Student: The target is a tellurite methyltransferase from Planctomycetia: MSDVLGRETFESIYAGTPAWDIGRPQRALVEVADRVTGTVLDAGCGTGENALFFAGRGHPVLGIDFLEGPIMESRRKAEERGLDAEFARMDALTLLGLDRHFDTVIDSGLFHVFSDEDRARYVAGLAHVTSPGGRLFLL

The starting design is a 66-residue minibinder: MTRRVELKNGGYAELKYENGTITAKPDENSERIFNEIIVYLPESDEEAIKQFDILEKLIKLLEKYQ

Co-folded model of the target and the binder:
């Protein structure tokens, strides 16, 4: 089961632990953790470390990534650590169709990789899933 | 470094870069559009300018879809 188009490129990034994946949350998010409130969406969660960090702090968390491998690894980590975090395979460009809302949205590197056209569509989705008064962390 | 972005409601967003962190905050009357955006970057004036441009674009898009 996989998205055959583009799969090899993205799976080569996530086939193992990439050099940039340090197995822990990004320092910038740890530094602002006290400003994260309520329910959390981790858009482009990768192998789950940021999402799991906030789950460990008691937040209801959904992590999304369009690649199945990272999602499977995230779920494995959540089970292994006893953390109640939800992970779903989802294309972030389809957030307009998600009937859920979050008090905090985290984007760790995803916004910067989109083309201008896709970025506009992504931001429309972010606006849709963010609760009134919600906060965006863009890393 | 700072930049003020005018919003459709007559309010503004203030973009600020200091201590390796960029923040964008709406004025008190514009929190419905967005609350706060935090960007953490390696410290560099050139990168901060690029991120200010990106943040302004992001804010204008958020404003359009609120």
């Amino acid at each position: 089961m996989s998205d055959v188009l583009g799969r090899e490129t993205f799976e080569s990034i996530y086939a193992g632990t990439p050099a940039w994946d340090i197995g822990r949350p990004q320092r910038a998010l740890v530094e602002v953790a006290d400003r994260v409130t309520g329910t959390v969406l981790d858009a482009g969660c990768g192998t789950g470390e940021n999402a799991l960090f906030f789950a460990g702090r008691g937040h209801p968390v959904l992590g999304i990534d369009f690649l199945e491998g990272p999602i499977m690894e995230s779920r494995r980590k959540a089970e292994e650590r006893g953390l109640d975090a939800e992970f779903a395979r989802m294309d972030a460009l389809t957030l307009l169709g998600l009937d859920r809302h979050f008090d905090t949205v985290i984007d760790s590197g995803l916004f910067h990789v989109f083309s201008d056209e896709d970025r506009a569509r992504y931001v429309a989705g972010l606006a849709h899933v963010t609760s009134p008064g919600g906060r965006l962390f863009l890393l | 470094m700072t930049r003020r972005v005018e919003l459709k409601n007559g309010g503004y967003a203030e973009l600020k870069y200091e201590n390796g962190t960029i923040t964008a905050k709406p004025d008190e009357n514009s929190e419905r559009i967005f609350n706060e955006i935090i960007v953490y970057l390696p410290e560099s004036d050139e990168e901060a300018i690029k991120q200010f441009d990106i943040l302004e674009k992001l804010i204008k898009l958020l404003e359009k879809y609120q």

How does it sit?

Tutor: All structures and binding effects here come from a computer model, not from measurement. The binder's fourth strand, Glu36 to Val39, pairs with the target strand around Leu136 and Leu138, and Glu36 forms salt bridges with target Arg35 and Arg135. The binder's helix lies against target Phe111, Ala120, Val123, Ala124 and Ala127. Each new design is built on, and compared with, the best so far, called the baseline.

Student: What happens with Phe34Gln/Ile37Ser/Leu62Ile?

Tutor: Predicted affinity decreases sharply. In the baseline, Ile37 rests on target Leu136, Leu62 meets target Val123 and Ala127, and Phe34 has no consistent contact. The variant cannot be placed reliably, so lost hydrophobic packing is only a guess.

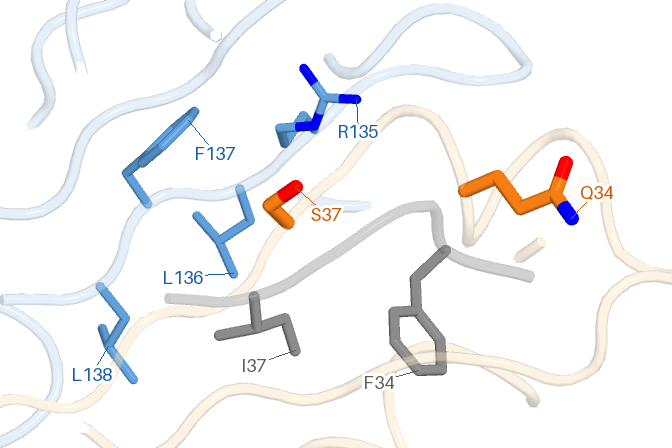
Ile37Ser and Phe34Gln are overlaid on the earlier pose by target Arg135 to Leu138, with old side chains gray, new ones orange and target residues blue. Here and below, any dashes link polar atoms that lie close in one sampled model; the description keeps to bonds found in a majority of the models.

Student: And Glu36Asp/Leu61Thr/Gln66Ile?

Tutor: It is predicted to bind more weakly, with an uncertain pose. The shorter aspartate might miss the target arginines, and threonine might cover target Ala120 and Val123 less well. Gln66 only grazes the target to begin with.

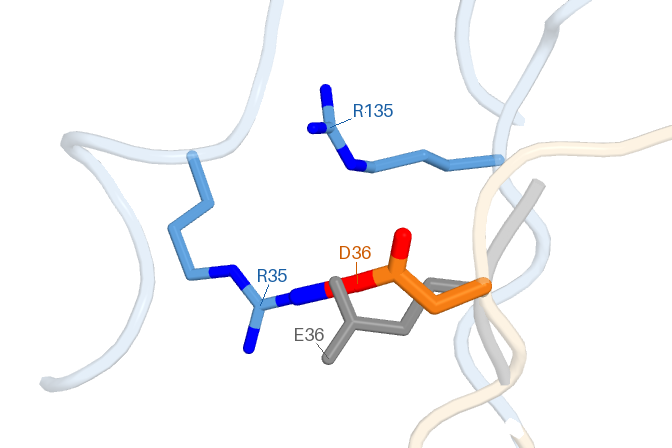
Glu36Asp is shown with target Arg35 and Arg135.

Student: What about Glu36Gln alone?

Tutor: That is predicted to be harmless, but no gain. Both salt bridges disappear while the backbone hydrogen bond to target Leu136 survives, suggesting that the charge is dispensable.

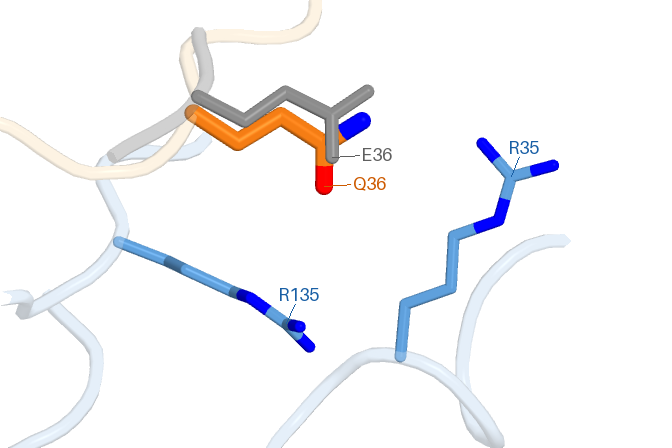
Glu36Gln appears beside target Arg35 and Arg135.

Student: How does Asn35Gln fare?

Tutor: Predicted affinity increases greatly, making this the baseline. Asparagine hydrogen-bonds to the backbone of target Gly133; the longer glutamine instead lies against Gly133 and Arg135, keeping the backbone bond to Gly134. The pose shifts, and binder Arg32 and Ile33 gain backbone bonds to Gly133, which probably secures this end of the strand pairing.

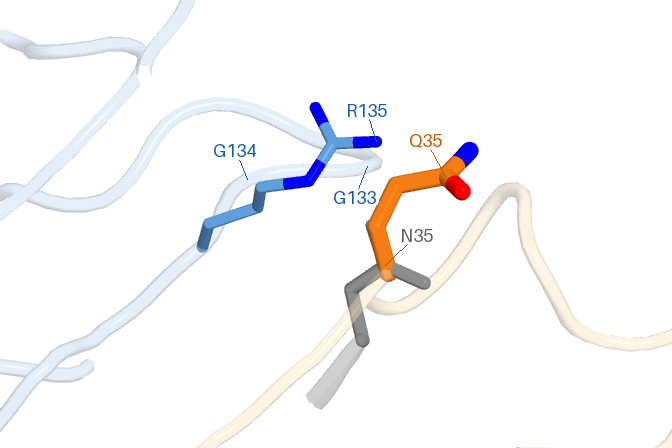
Asn35Gln is shown with target Gly133, Gly134 and Arg135.

Student: What does Leu58Ile/Leu61Ile do?

Tutor: It is inferior by the score. Position 58 trades target Ala127 for Leu136, while position 61 picks up Ala127 and binder Tyr65 loses it. Isoleucine branches close to the backbone and may suit this helix less well.

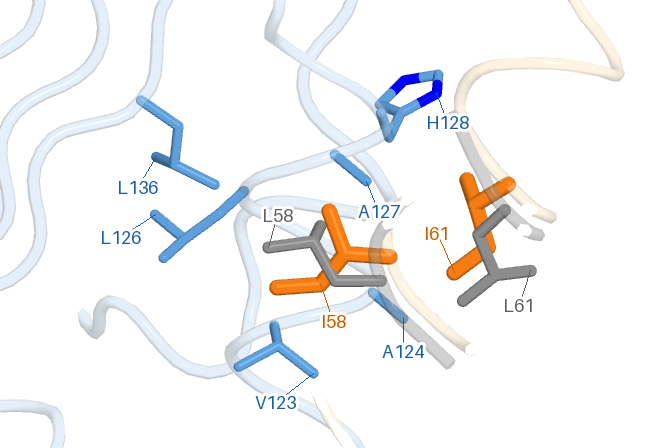
Leu58Ile and Leu61Ile appear with target Val123, Ala124, Ala127 and Leu136.

Student: And Tyr40Asn/Lys57Leu?

Tutor: This design is predicted to bind more tightly, and both replacements carry forward. Asn40 keeps tyrosine's contacts with target His112, Leu138 and Leu139. Lys57 has no stable partner in the baseline, whereas leucine covers target Ala120 and Val123. That nonpolar match is the likelier cause, though neither replacement is tested alone.

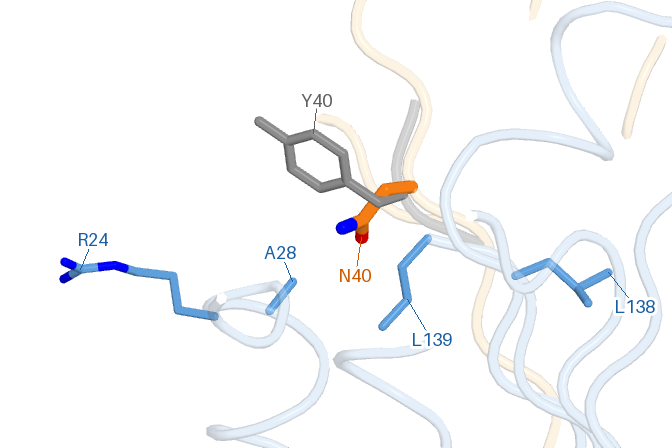
Tyr40Asn is shown with target Arg24, Ala28, Leu138 and Leu139.

Student: What comes of Glu31Gly/Ile37Val?

Tutor: Predicted affinity decreases steeply. Position 31 still skims target Gly133 and position 37 still meets target Leu136, so their own contacts explain little. Nearby, the binder strand loses packing against target Phe137 and Leu139. A looser loop or a smaller strand residue could be responsible.

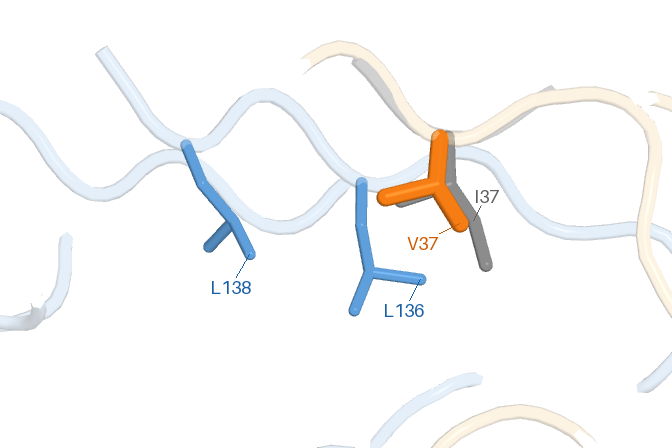
Ile37Val appears beside target Leu136 and Leu138.

Student: How about Phe34Ile/Val39Leu/Ile54Met?

Tutor: It is far inferior by the score. Position 39 loses target Phe111, and Met54 leaves target Arg119, Ala120 and Val123 for His112. Ile34 has no lasting contact, the binder shifts, and its backbone bonds to target Gly133 vanish. No single replacement can be blamed.

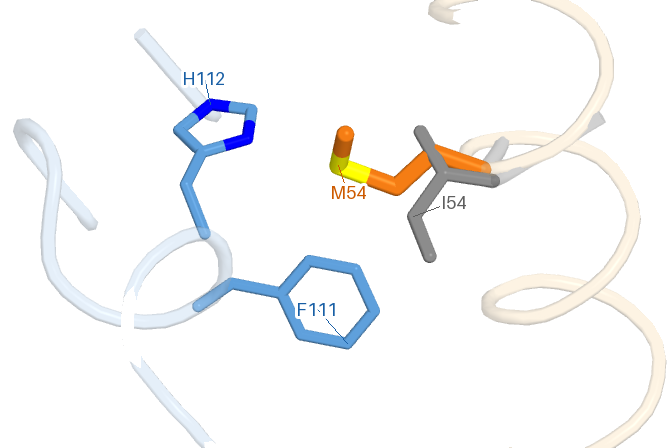
Ile54Met is shown by target Phe111 and His112, with the old binder overlaid on the new pose.

Student: And Phe34Ser by itself?

Tutor: That is predicted to be very harmful, and no dependable pose emerges. Phe34 only brushes target Gly133 and Gly134, so direct contacts do not explain it. Its ring may support the binder's own loop.

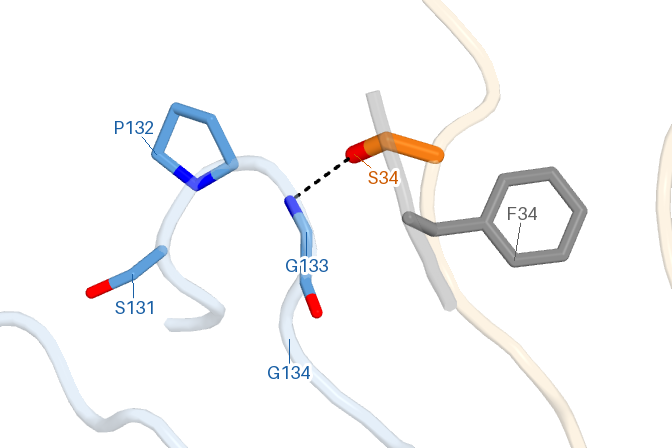
Phe34Ser appears with target Ser131 to Gly134.

Student: What does Leu41Pro/Tyr65His give?

Tutor: Predicted affinity is essentially unchanged, so the baseline stays. Histidine lies against target Ala127 and His128 as tyrosine does, suggesting either ring serves. Position 41 remains at the fringe of target His112.

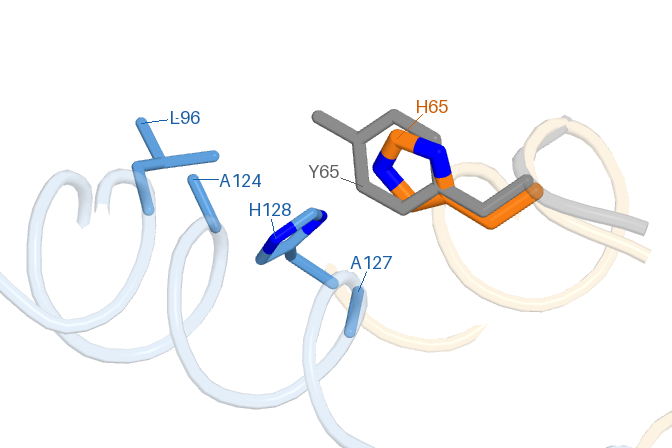
Tyr65His is shown with target Leu96, Ala124, Ala127 and His128.

Student: And Arg32Lys/Ile38Val/Gln51Asp?

Tutor: It is about level by the score and is not kept. Positions 32 and 38 retain their backbone bonds, and valine still reaches target Phe137 and Leu139. Asp51 largely withdraws from target Phe111 without evident cost.

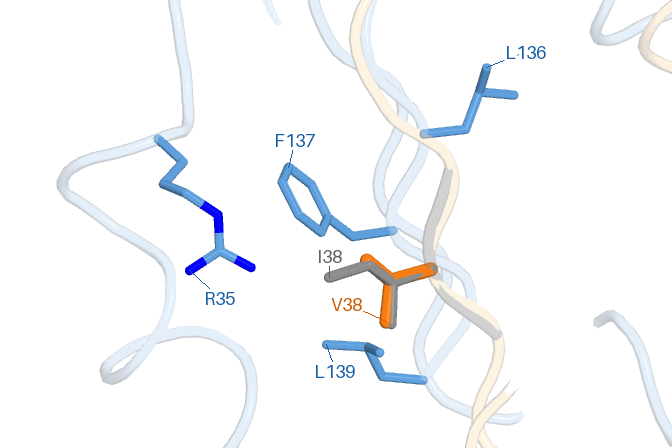
Ile38Val appears among target Arg35, Leu136, Phe137 and Leu139.

Student: What is the effect of Lys50Asn?

Tutor: Predicted affinity decreases. Lys50 forms a salt bridge with target Asp116, while the short, neutral asparagine finds no regular partner. Losing that charge pair is the probable reason.

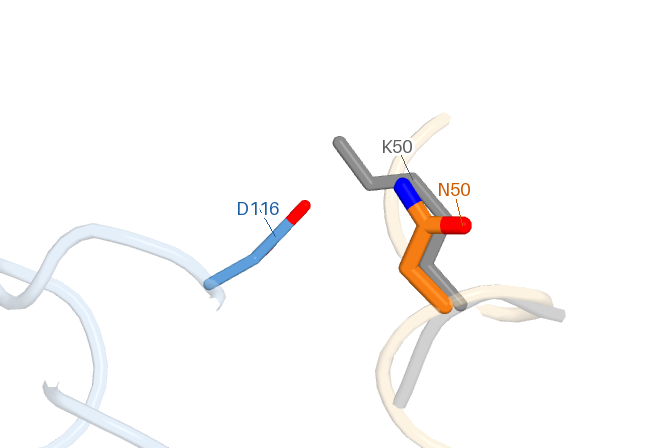
Lys50Asn is shown with target Asp116.

Student: How does Glu31Asn/Phe34Met/Ile37Gln do?

Tutor: It is predicted to bind much more weakly. Polar Gln37 gives up target Leu136, Met34 makes only glancing contact, and Asn31 makes none consistently. The binder moves and loses backbone bonds to target Gly133 and Gly134, which plausibly contributes.

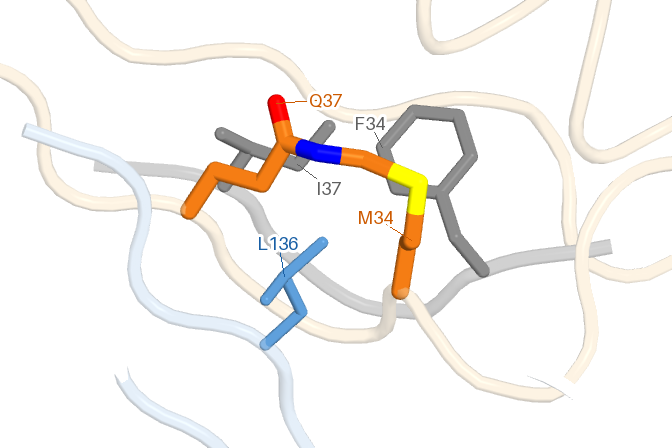
Phe34Met and Ile37Gln appear by target Leu136, with the old binder overlaid on the new pose.

Student: What about Ile54Phe?

Tutor: It is predicted to be neutral, leaving the baseline as it is. The ring keeps target Arg119 and Ala120 and exchanges Phe111 and Val123 for Asp116, while binder Leu58 gains target Leu126. Gains and losses seem to cancel.

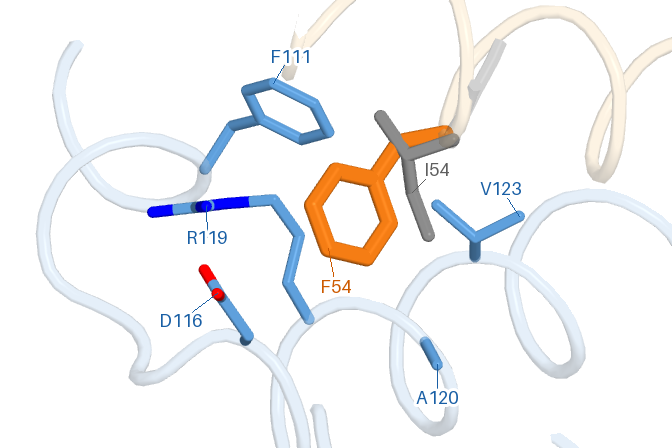
Ile54Phe is shown with target Phe111, Asp116, Arg119, Ala120 and Val123.

Student: And Phe34Ala/Leu57Glu/Leu62Glu?

Tutor: Predicted affinity decreases greatly, with no trustworthy pose. The leucines cover target Ala120, Val123, Ala127 and Thr130, where burying negative charges should be costly. Removing the Phe34 ring might, however, be enough by itself.

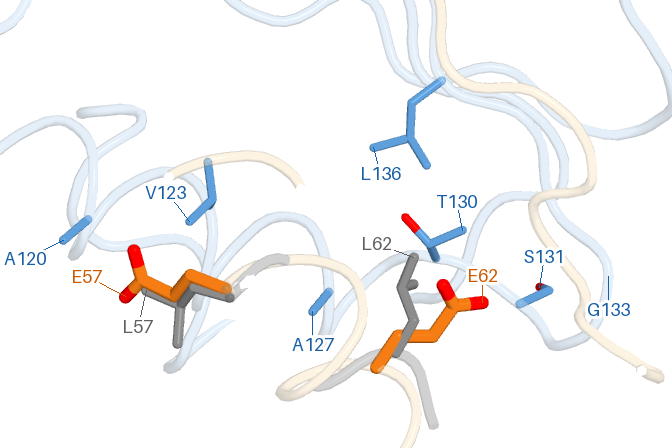
Leu57Glu and Leu62Glu are overlaid on the earlier pose near target Ala120, Val123, Ala127 and Thr130.

Student: What happens with Glu31Ile/Arg32Phe/Val39Tyr?

Tutor: Together they are predicted to be very harmful. Ile31 and Phe32 lose touch with target Gly133. Tyr39 leaves target Phe111 and hydrogen-bonds to His112, while binder Asn40 loses its own bond there. The pose shifts, perhaps because tyrosine is too large for valine's place.

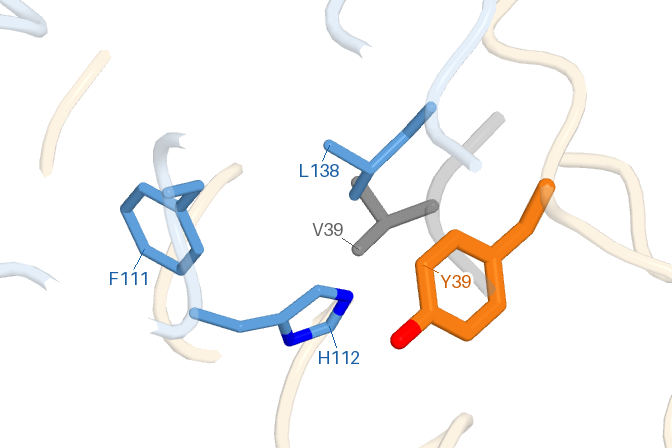
Val39Tyr appears with target Phe111, His112 and Leu138.

Student: And Pro42Val/Ile54Phe/Leu62Met?

Tutor: This design is superior by the score and becomes the baseline. Flexible Met62 keeps target Ala127 and Thr130 and also reaches Leu136. Phe54 makes the same contacts as it does alone, and position 42 stays off the interface. Since Ile54Phe alone is neutral, methionine's reach is a plausible explanation, but Val42 or the combination could matter.

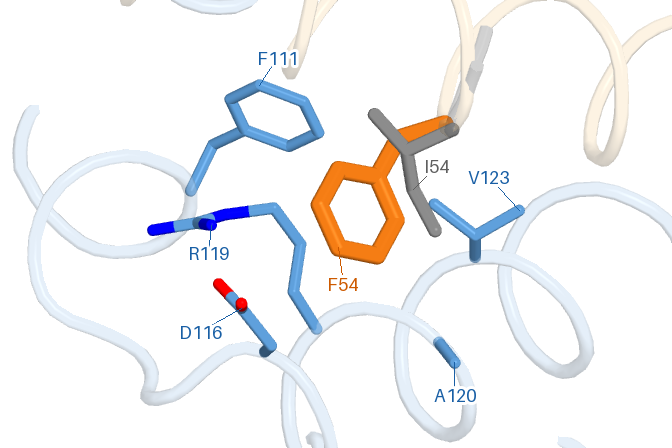
Ile54Phe appears among target Phe111, Asp116, Arg119, Ala120 and Val123.

Student: How about Ile33Tyr/Glu47Leu?

Tutor: Predicted affinity holds about steady, and neither is kept. Position 33 bonds to target Gly133 through its backbone, which tyrosine preserves. Position 47 loses only a faint contact with target His112.

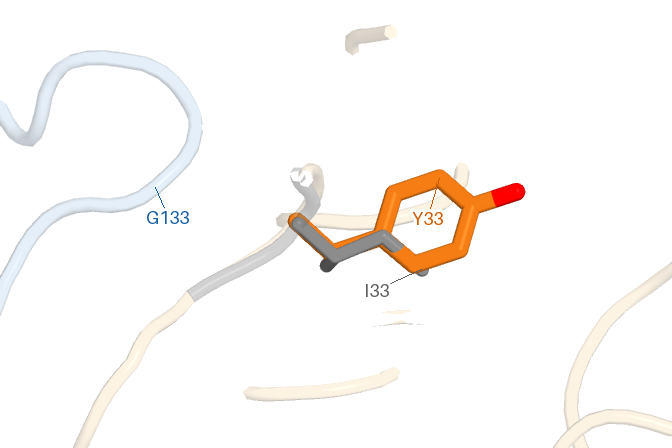
Ile33Tyr is shown beside target Gly133.

Student: Which design is best overall?

Tutor: The one carrying Asn35Gln/Tyr40Asn/Pro42Val/Ile54Phe/Lys57Leu/Leu62Met. It is predicted to bind far more tightly than the start, with a confidently modelled interface.

Its sequence is: MTRRVELKNGGYAELKYENGTITAKPDENSERIFQEIIVNLVESDEEAIKQFDFLELLIKLMEKYQ

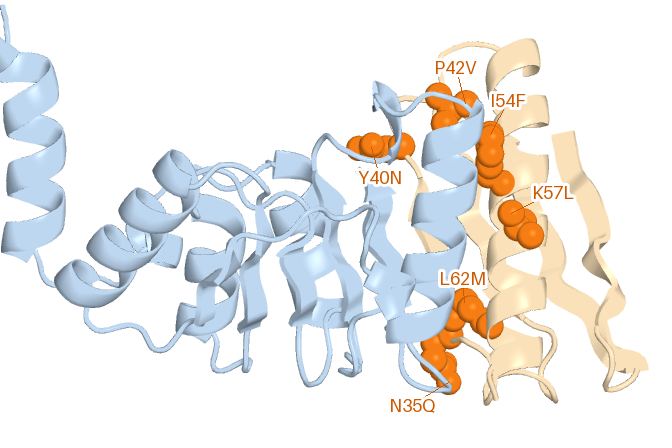
The final complex has the target in pale blue and the binder in pale orange, with side chains that differ from the start as orange spheres.

Student: So what does this target want from a binder?

Tutor: The predictions favor backbone pairing along target Gly133 to Leu138, with glutamine at binder position 35 the clearest single gain. Beside it, they favor keeping aromatic Phe34 and the branched hydrophobic Ile37 and Val39, although the latter two are only ever changed alongside other residues.

On the binder's helix, they favor leucines at 57, 58 and 61 and methionine at 62, over the largely nonpolar target surface from Ala120 to Thr130. Position 54 accepts isoleucine or phenylalanine, and Lys50 supplies a positive partner for target Asp116. Binder positions 32, 33, 36, 38 and 65 tolerate some variation.

The predictions argue against losing the Phe34 ring or the Lys50 charge. Less certainly, they also disfavor smaller or polar residues at 37, bulkier ones at 39, and polar or acidic replacements for the helix leucines.